A nanobody against a bacterial DUF5680 domain

The binder, a 124-residue nanobody, covered a surface of a bacterial DUF5680 domain-containing protein where the amino terminus lay beside strands bearing aromatic and aliphatic side chains, bordered by charged loops. All structures and binding effects described here were computed, not measured.

Target sequence: MKGLRDFLLESNRAGYAGGDEKTWTREDDRSWTITFEDGAWKSHDNFFGGEPYGGRTVVFLAGIPVWMLVYYGWVDKSADPAKLYAVLKNALKRMPAEAPYRGPGRYEEDPFVYANTWEGALERFSGREEILEGSSLVYRADYAGGWVDKREAV

Starting nanobody: QVQLVESGGGLVQAGGSLRLSCAASERSPNIIGMGWFRQAPGKEREFVAAIASRDGGTDYADSVKGRFTISRDNNKNTISLQMNSLKPEDTAVYYCAAFERDYDSAYPDIKFHWGQGTQVTVSS

Predicted starting complex, target first:
């Protein structure tokens, strides 16, 4: 049975790599939902917007919510969102196993440089990813997440 | 560490019923749920059903929805799987599992604990 890290890597490849907006569900509140399942694992990603955008992913194990990631991102008005999101997709395909939140610490696709900085670990983390074109910041997203668990009743 | 012991497997004719049980050796606040998986010869182990420790919420694989029911006895650290309307395709070794958050690792994750398994054979 795969653990949470392996599922996050798989979900990222299958859900985002599949990239087919026809499979997205439009919710009554005008958000979009993307789901992915593998055995007992399920991810549920719900977000608003195209640009800027924000949302959250929750991961379930056997129906039990165990982990989440919240995020908000934007593309600078001087840049083309379609180009930047294409670069972002390529960076996300390189999600590192040691930090399966977003893309790698660095990814280059001339003239763009993707950079991702994070603190913490799978159970509680935060981070920021950016894309620069030359020296100009053209994309940024902030994220945070971890286990979803209530404190024990005392 | 938690140990899981299954019981209740056997041979049954198609359309019949069986009830599996699994006893856990101890309670742990890090156990977030328990459930059942199965493995037929030559196939990967697959999810069947699970029940959450905190609120008793349940989940089922599509192939067993409406036929199988998972339940628990919190006082005895036991879960059960009632399997009705059994089909030859349900033939497998059924494994009890417990899902544990690993808090004290440099690489936190979800850890799975497994029983030895119990054979269920459904004849046509």
């Amino acid at each position: 049975m795969k653990g949470l890290r392996d599922f996050l890597l798989e979900s990222n490849r299958a859900g985002y790599a599949g990239g087919d907006e026809k499979t997205w569900t439009r919710e009554d509140d005008r958000s979009w939902t993307i789901t992915f399942e593998d055995g007992a694992w399920k991810s549920h990603d719900n977000f608003f917007g195209g640009e800027p955008y924000g949302g959250r992913t929750v991961v379930f194990l056997a129906g039990i919510p165990v982990w989440m990631l919240v995020y908000y991102g934007w593309v600078d008005k001087s840049a083309d969102p379609a180009k930047l999101y294409a670069v972002l997709k390529n960076a996300l395909k390189r999600m590192p196993a040691e930090a399966p939140y977003r893309g790698p610490g660095r990814y280059e696709e001339d003239p763009f440089v993707y950079a991702n900085t994070w603190e913490g670990a799978l159970e509680r983390f935060s981070g920021r990813e950016e894309i620069l074109e030359g020296s100009s910041l053209v994309y940024r997203a902030d994220y945070a997440g971890g286990w979803v668990d209530k404190r024990e009743a005392v | 560490q938690v140990q899981l012991v299954e019981s209740g497997g056997g041979l049954v004719q198609a359309g019949g019923s069986l009830r599996l049980s699994c006893a856990a050796s101890e309670r742990s606040p890090n156990i977030i749920g328990m459930g059942w998986f199965r493995q037929a010869p030559g196939k990967e182990r697959e999810f069947v059903a699970a029940i959450a420790s905190r609120d008793g919420g349940t989940d089922y694989a599509d192939s067993v929805k409406g036929r199988f029911t998972i339940s628990r006895d919190n006082n005895k650290n036991t879960i059960s799987l009632q399997m009705n309307s059994l089909k030859p395709e349900d033939t497998a070794v059924y494994y009890c599992a417990a899902f544990e958050r690993d808090y004290d690792s440099a690489y936190p994750d979800i850890k799975f604990h497994w029983g030895q398994g119990t054979q269920v054979t459904v004849s046509s």

Numbering ran sequentially along each chain, without an antibody scheme. Initially, the binder's CDR3 lay across target W41, L61 and W147, CDR2 met target A62 through I64, and framework residues covered target M1 and A40.

The first step was P29->A/Y107->G/F112->R. Binder P29 had no stable partner, Y107 rested against target R5 and E98, and F112 against M1, W41 and L61. The substitutions sharply reduced predicted binding, and the starting design remained the incumbent, the best so far. No reliable pose emerged. A charge in the hydrophobic site of F112 was a plausible cause, although it was not tested alone.

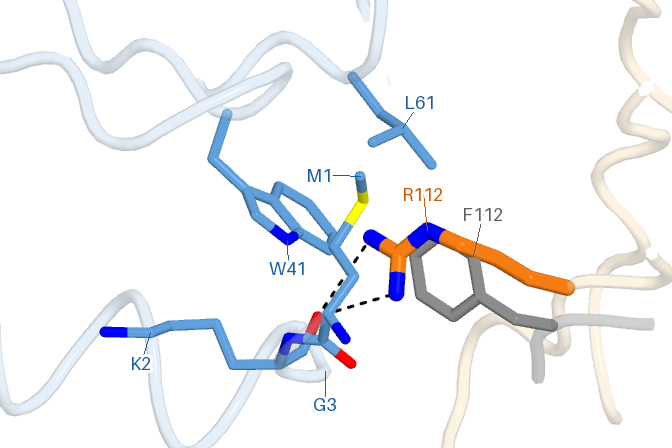
F112->R beside target M1, W41 and L61, with the old side chain gray, the new one orange and target residues blue. Only one of the repeated predictions is pictured each time, with dashes for its possible hydrogen bonds; the discussion ignores those that don't recur across predictions.

Next came A52->S/Y107->E, where binder A52 touched target I64 and Y107 touched R5 and E98. With these in the binder, predicted affinity rose, and the variant became the incumbent. S52 kept the I64 contact and E107 kept only R5, while binder I32 and I110 gained packing on target I64 and L4, respectively. Glutamate probably complemented the positive R5, though either substitution could have contributed.

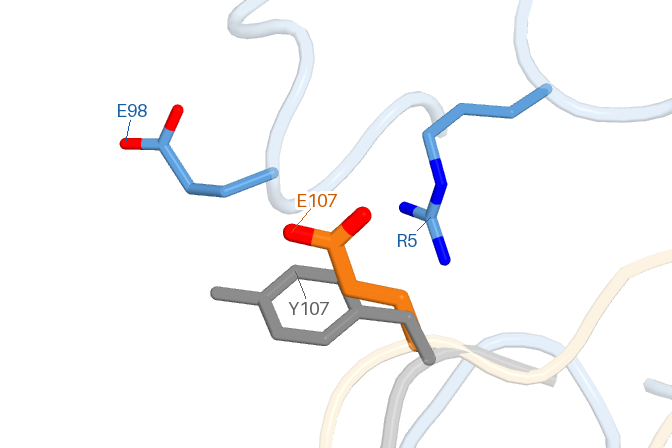
Y107->E beside target R5 and E98.

In A50->E/F99->Y/R101->G, binder A50 had grazed target A62, F99 had lain against L61 and A62, and R101 had contacted W147 and K150 while hydrogen-bonding to the V148 backbone. The combination was a large loss for predicted binding. The variant could not be placed with confidence, perhaps because it brought polar groups to a nonpolar patch while removing the arginine's contacts.

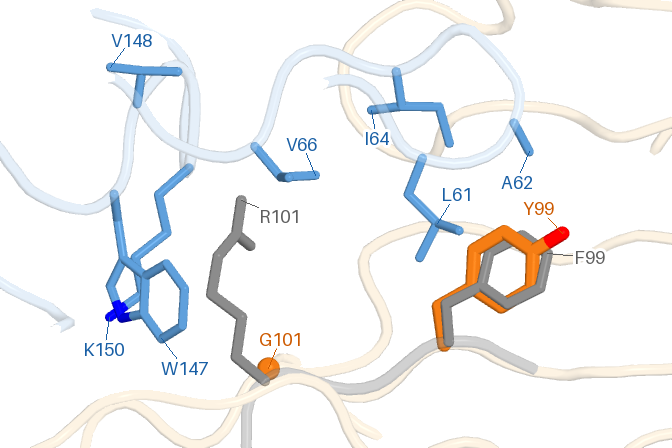
R101->G and F99->Y, overlaid on the earlier pose, near target L61, A62, W147 and V148.

A50->D/F112->L again altered the binder alanine bordering target A62, along with the phenylalanine covering M1, W41 and L61. This variant showed greatly reduced computed binding and had no dependable pose. Aspartate may have been poorly accommodated, or leucine may have failed to fill the space left by the ring.

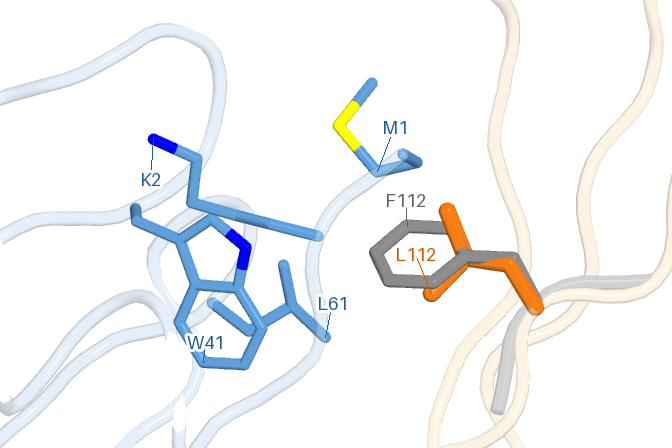
F112->L, overlaid on the earlier pose, near target M1, W41 and L61.

Y103->F/I110->L made two conservative changes in CDR3. Y103 had touched target E123 and W147, with hydrogen bonds to W147 and K150, and I110 had nestled among L4, W41, V66 and W147. The pair hurt modelled binding badly. F103 touched W147 and K150 without those bonds, L110 exchanged L4 and W147 for L61, and binder P108 lost its backbone hydrogen bond to target R5. Either the missing hydroxyl or the altered branching could have been responsible.

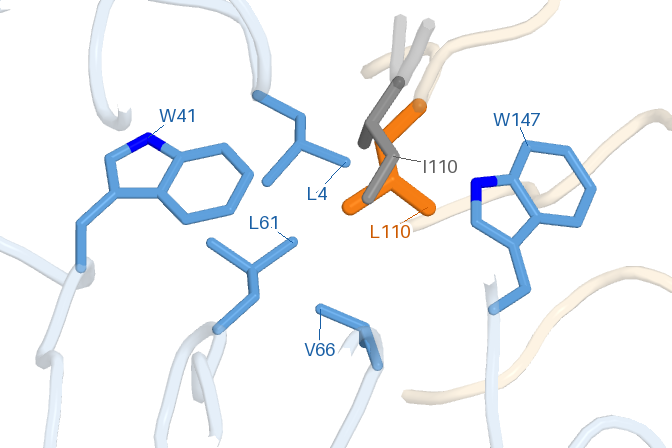
I110->L among target L4, W41, L61, V66 and W147.

R54->N/F99->V replaced a binder arginine that touched target R151 and formed a salt bridge with D149, together with the ring lying on L61 and A62. By the model's reckoning, this was a much weaker binder than the incumbent. Without a trustworthy pose, the lost charge pair and smaller hydrophobic side chain remained only candidate explanations.

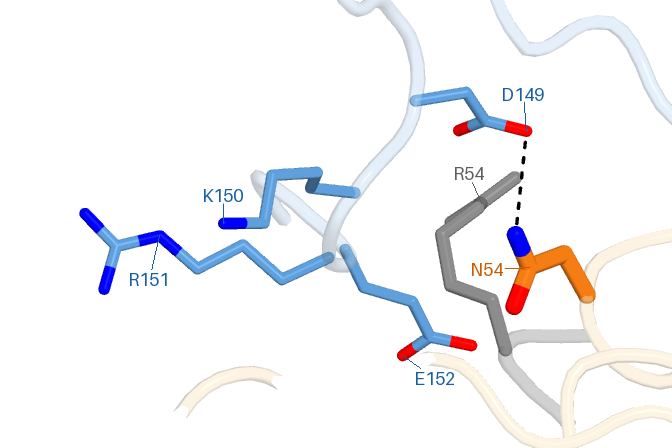
R54->N near target D149, K150, R151 and E152.

P29->E/D104->S involved two binder residues with no persistent target contact. It improved predicted binding and was carried forward. E29 only brushed target K150, and S104 still had no partner. Binder F99 gained packing on target I64, while Y103 lost its packing on W147. Weak attraction to the lysine was possible, but the contacts did not clearly explain the gain.

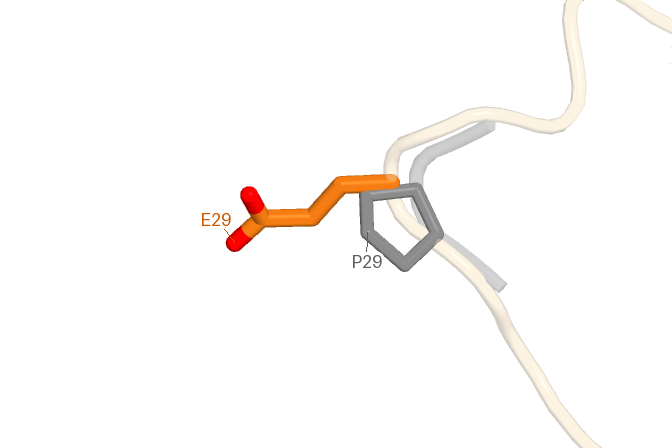
P29->E, with no target residue near enough to be drawn.

In S52->G/D55->Q, binder S52 had rested on target I64, and D55 had sat near the similarly charged D149. With both substitutions present, predicted affinity fell steeply. G52 scarcely reached I64, and Q55 made only glancing contact with D149 and E152. Any relief of repulsion was apparently outweighed, perhaps by lost packing or added flexibility at position 52.

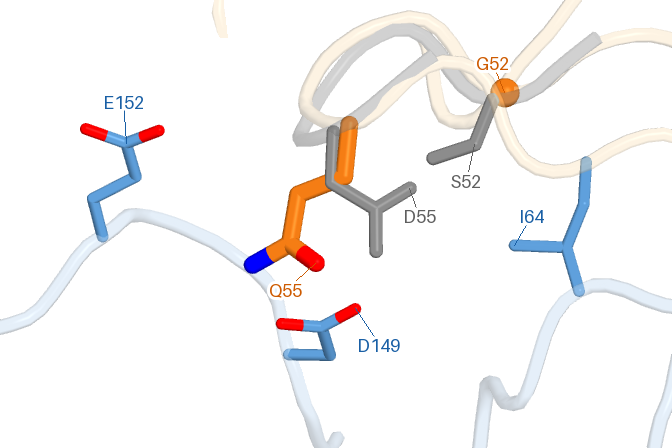
D55->Q and S52->G near target I64, D149 and E152.

S28->T/D55->G/G57->Y changed the same aspartate near target D149 and two binder residues lacking regular contacts. It was a gain for predicted binding and gave the new incumbent. Y57 lay against target I64, P65, D149 and E152 and hydrogen-bonded to D149. Binder S52 and the backbone of residues 53 to 55 formed hydrogen bonds to target E152, although R54 lost its salt bridge and T28 remained unengaged. Glycine probably let the loop wrap around E152 while tyrosine covered additional surface.

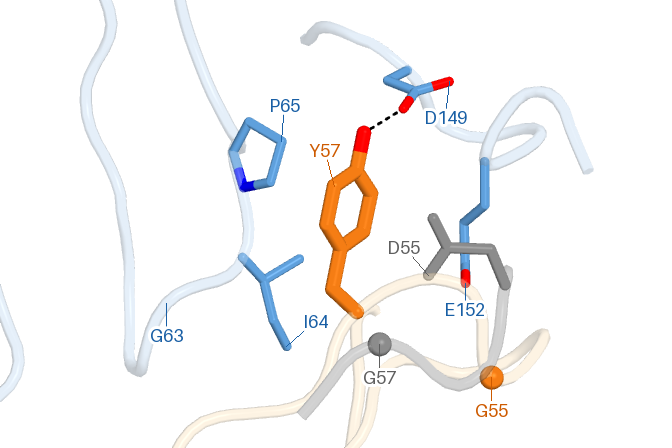
G57->Y and D55->G beside target I64, P65, D149 and E152.

S52->A/G55->D/S104->D restored three starting residues. Binder S52 had touched target I64, both S52 and G55 had bonded to E152, and S104 had no steady partner. The variant showed far poorer modelled binding. A52 retained I64, but the hydrogen bonds from binder residues 52 to 56 to E152 disappeared. Removing a hydroxyl and placing an acid near the glutamate likely dismantled this site, and the returning salt bridge from R54 to target D149 did not compensate.

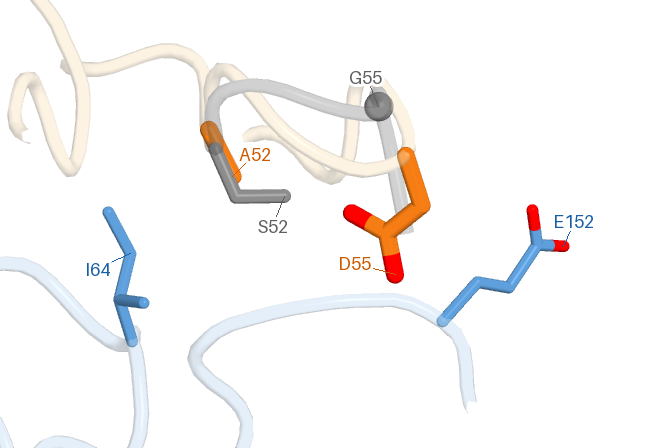
S52->A and G55->D near target I64 and E152.

In S53->N/Y57->H/I110->M, the binder's S53 backbone had bonded to target E152, Y57 had spanned I64, P65, D149 and E152, and I110 had contacted L4, W41, V66 and W147. Together they hurt predicted binding severely. N53 and H57 preserved their hydrogen bonds, but H57 lost I64, and M110 touched only W41 and L61. As with leucine at 110, the bond from binder P108 to target R5 vanished, suggesting that shape mattered there as well as hydrophobicity.

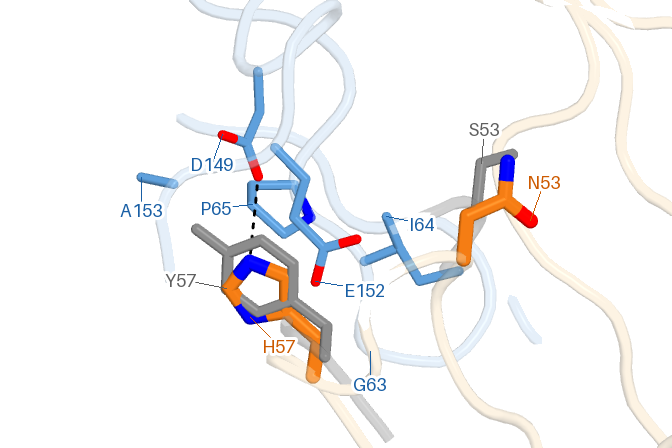
Y57->H and S53->N near target I64, P65, D149 and E152.

D59->A/P108->V/I110->V altered that isoleucine again, along with binder D59, which touched target A62 and G63, and P108, which touched A121 and E123 and bonded to R5. In the calculation, the variant bound about as well as the incumbent, which was retained. A59 made only faint contact, while V108 kept the backbone bond and met L122, E123 and W147. V110 held L4, W41 and W147, consistent with a preference for beta branching.

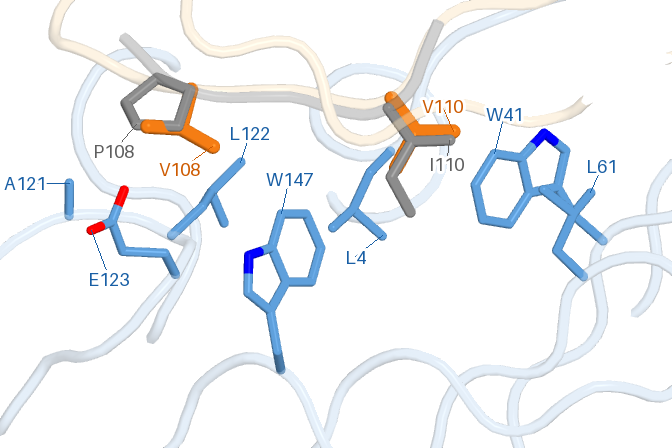
I110->V and P108->V among target L4, W41, L122, E123 and W147.

I32->F/Y57->R replaced the CDR1 isoleucine on target I64 and V66 and the tyrosine spanning I64, P65, D149 and E152. Its effect was to reduce predicted binding. F32 added target L61, and R57 formed a salt bridge with D149 but gave up I64 and E152. Binder S53 and G55 also lost their bonds to E152, so the new charge pair seemingly could not repay the disturbance to the loop.

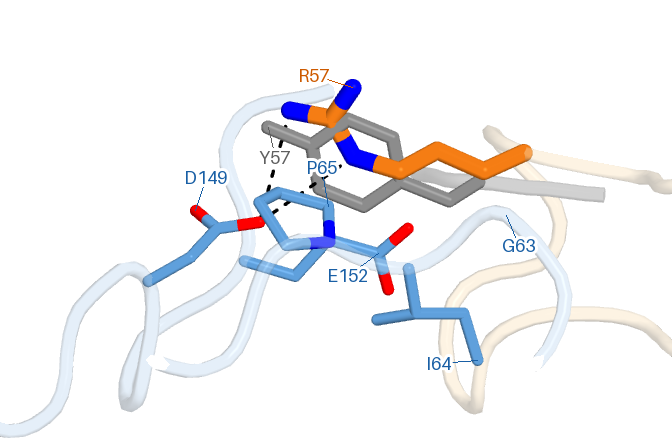
Y57->R beside target I64, P65, D149 and E152.

In S52->G/Y103->R/F112->Y, binder S52 had engaged target I64 and E152, Y103 had met E123 and bonded to W147, and F112 had covered M1, W41 and L61. Once these were introduced, computed affinity dropped sharply. G52 lost the E152 bond, and R103 merely rested on W147. Y112 kept M1 and hydrogen-bonded to W41 and the K2 backbone, but no longer packed against W41 or L61. Any of the three could have been costly.

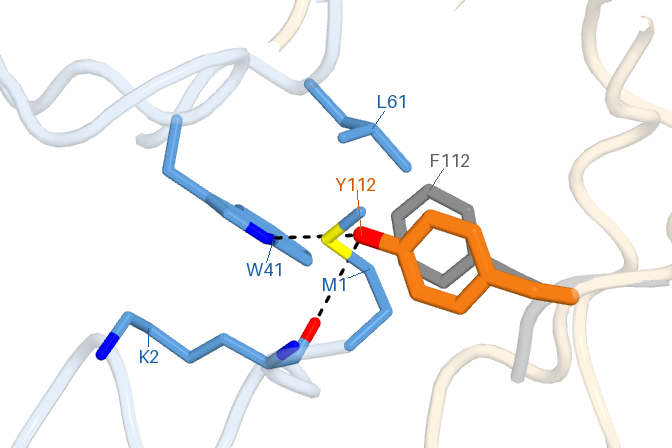
F112->Y beside target M1, K2, W41 and L61.

G55->M/Y57->E changed the binder glycine bonded to target E152 and the tyrosine lying over I64, P65, D149 and E152. This was a heavy loss for predicted binding. M55 found no lasting contact, E57 sat near the negative D149, and binder residues 52 to 55 lost their bonds to E152. Charge repulsion and loss of the loop's fit were the likely causes.

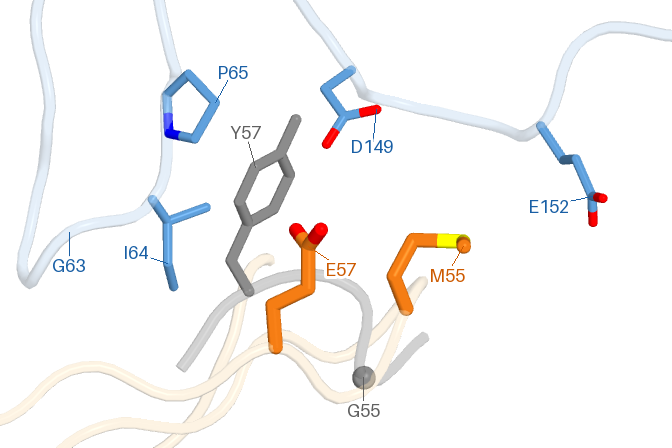
Y57->E and G55->M near target I64, P65, D149 and E152.

The best design overall therefore carried S28->T/P29->E/A52->S/D55->G/G57->Y/D104->S/Y107->E. It had a confidently modelled interface and was predicted to bind far better than the start.

Final sequence: QVQLVESGGGLVQAGGSLRLSCAASERTENIIGMGWFRQAPGKEREFVAAISSRGGYTDYADSVKGRFTISRDNNKNTISLQMNSLKPEDTAVYYCAAFERDYSSAEPDIKFHWGQGTQVTVSS

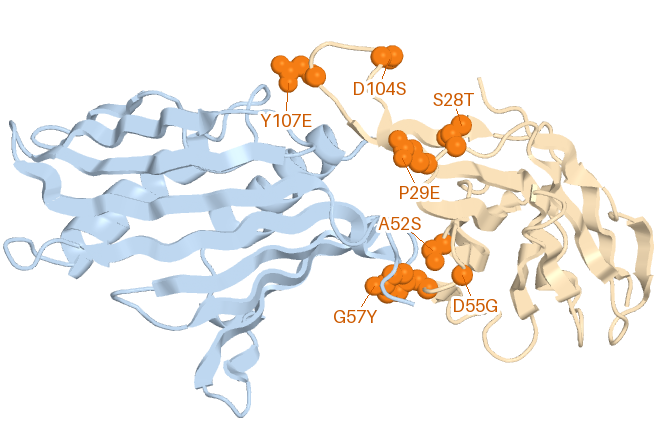
The final complex, with the target pale blue, the binder pale orange and side chains differing from the start as orange spheres.

The predictions favored a binder with a hydrophobic CDR3 core: phenylalanines at 99 and 112 around target L61, and a beta-branched isoleucine or valine at 110 against L4, W41 and W147. Around this core they favored binder Y103 and R101 beside target W147, and glutamate at 107 facing R5. In CDR2, they favored serine at 52 and glycine at 55 in a loop hydrogen-bonded to target E152, with tyrosine at 57 reaching both I64 and D149. Binder positions 59 and 108 appeared more tolerant. The changes to avoid were acids at 50, 55 or 57, glycine at 52, leucine or methionine at 110, and smaller or more polar replacements for the core phenylalanines. Because every step combined substitutions, each of these preferences remained an inference.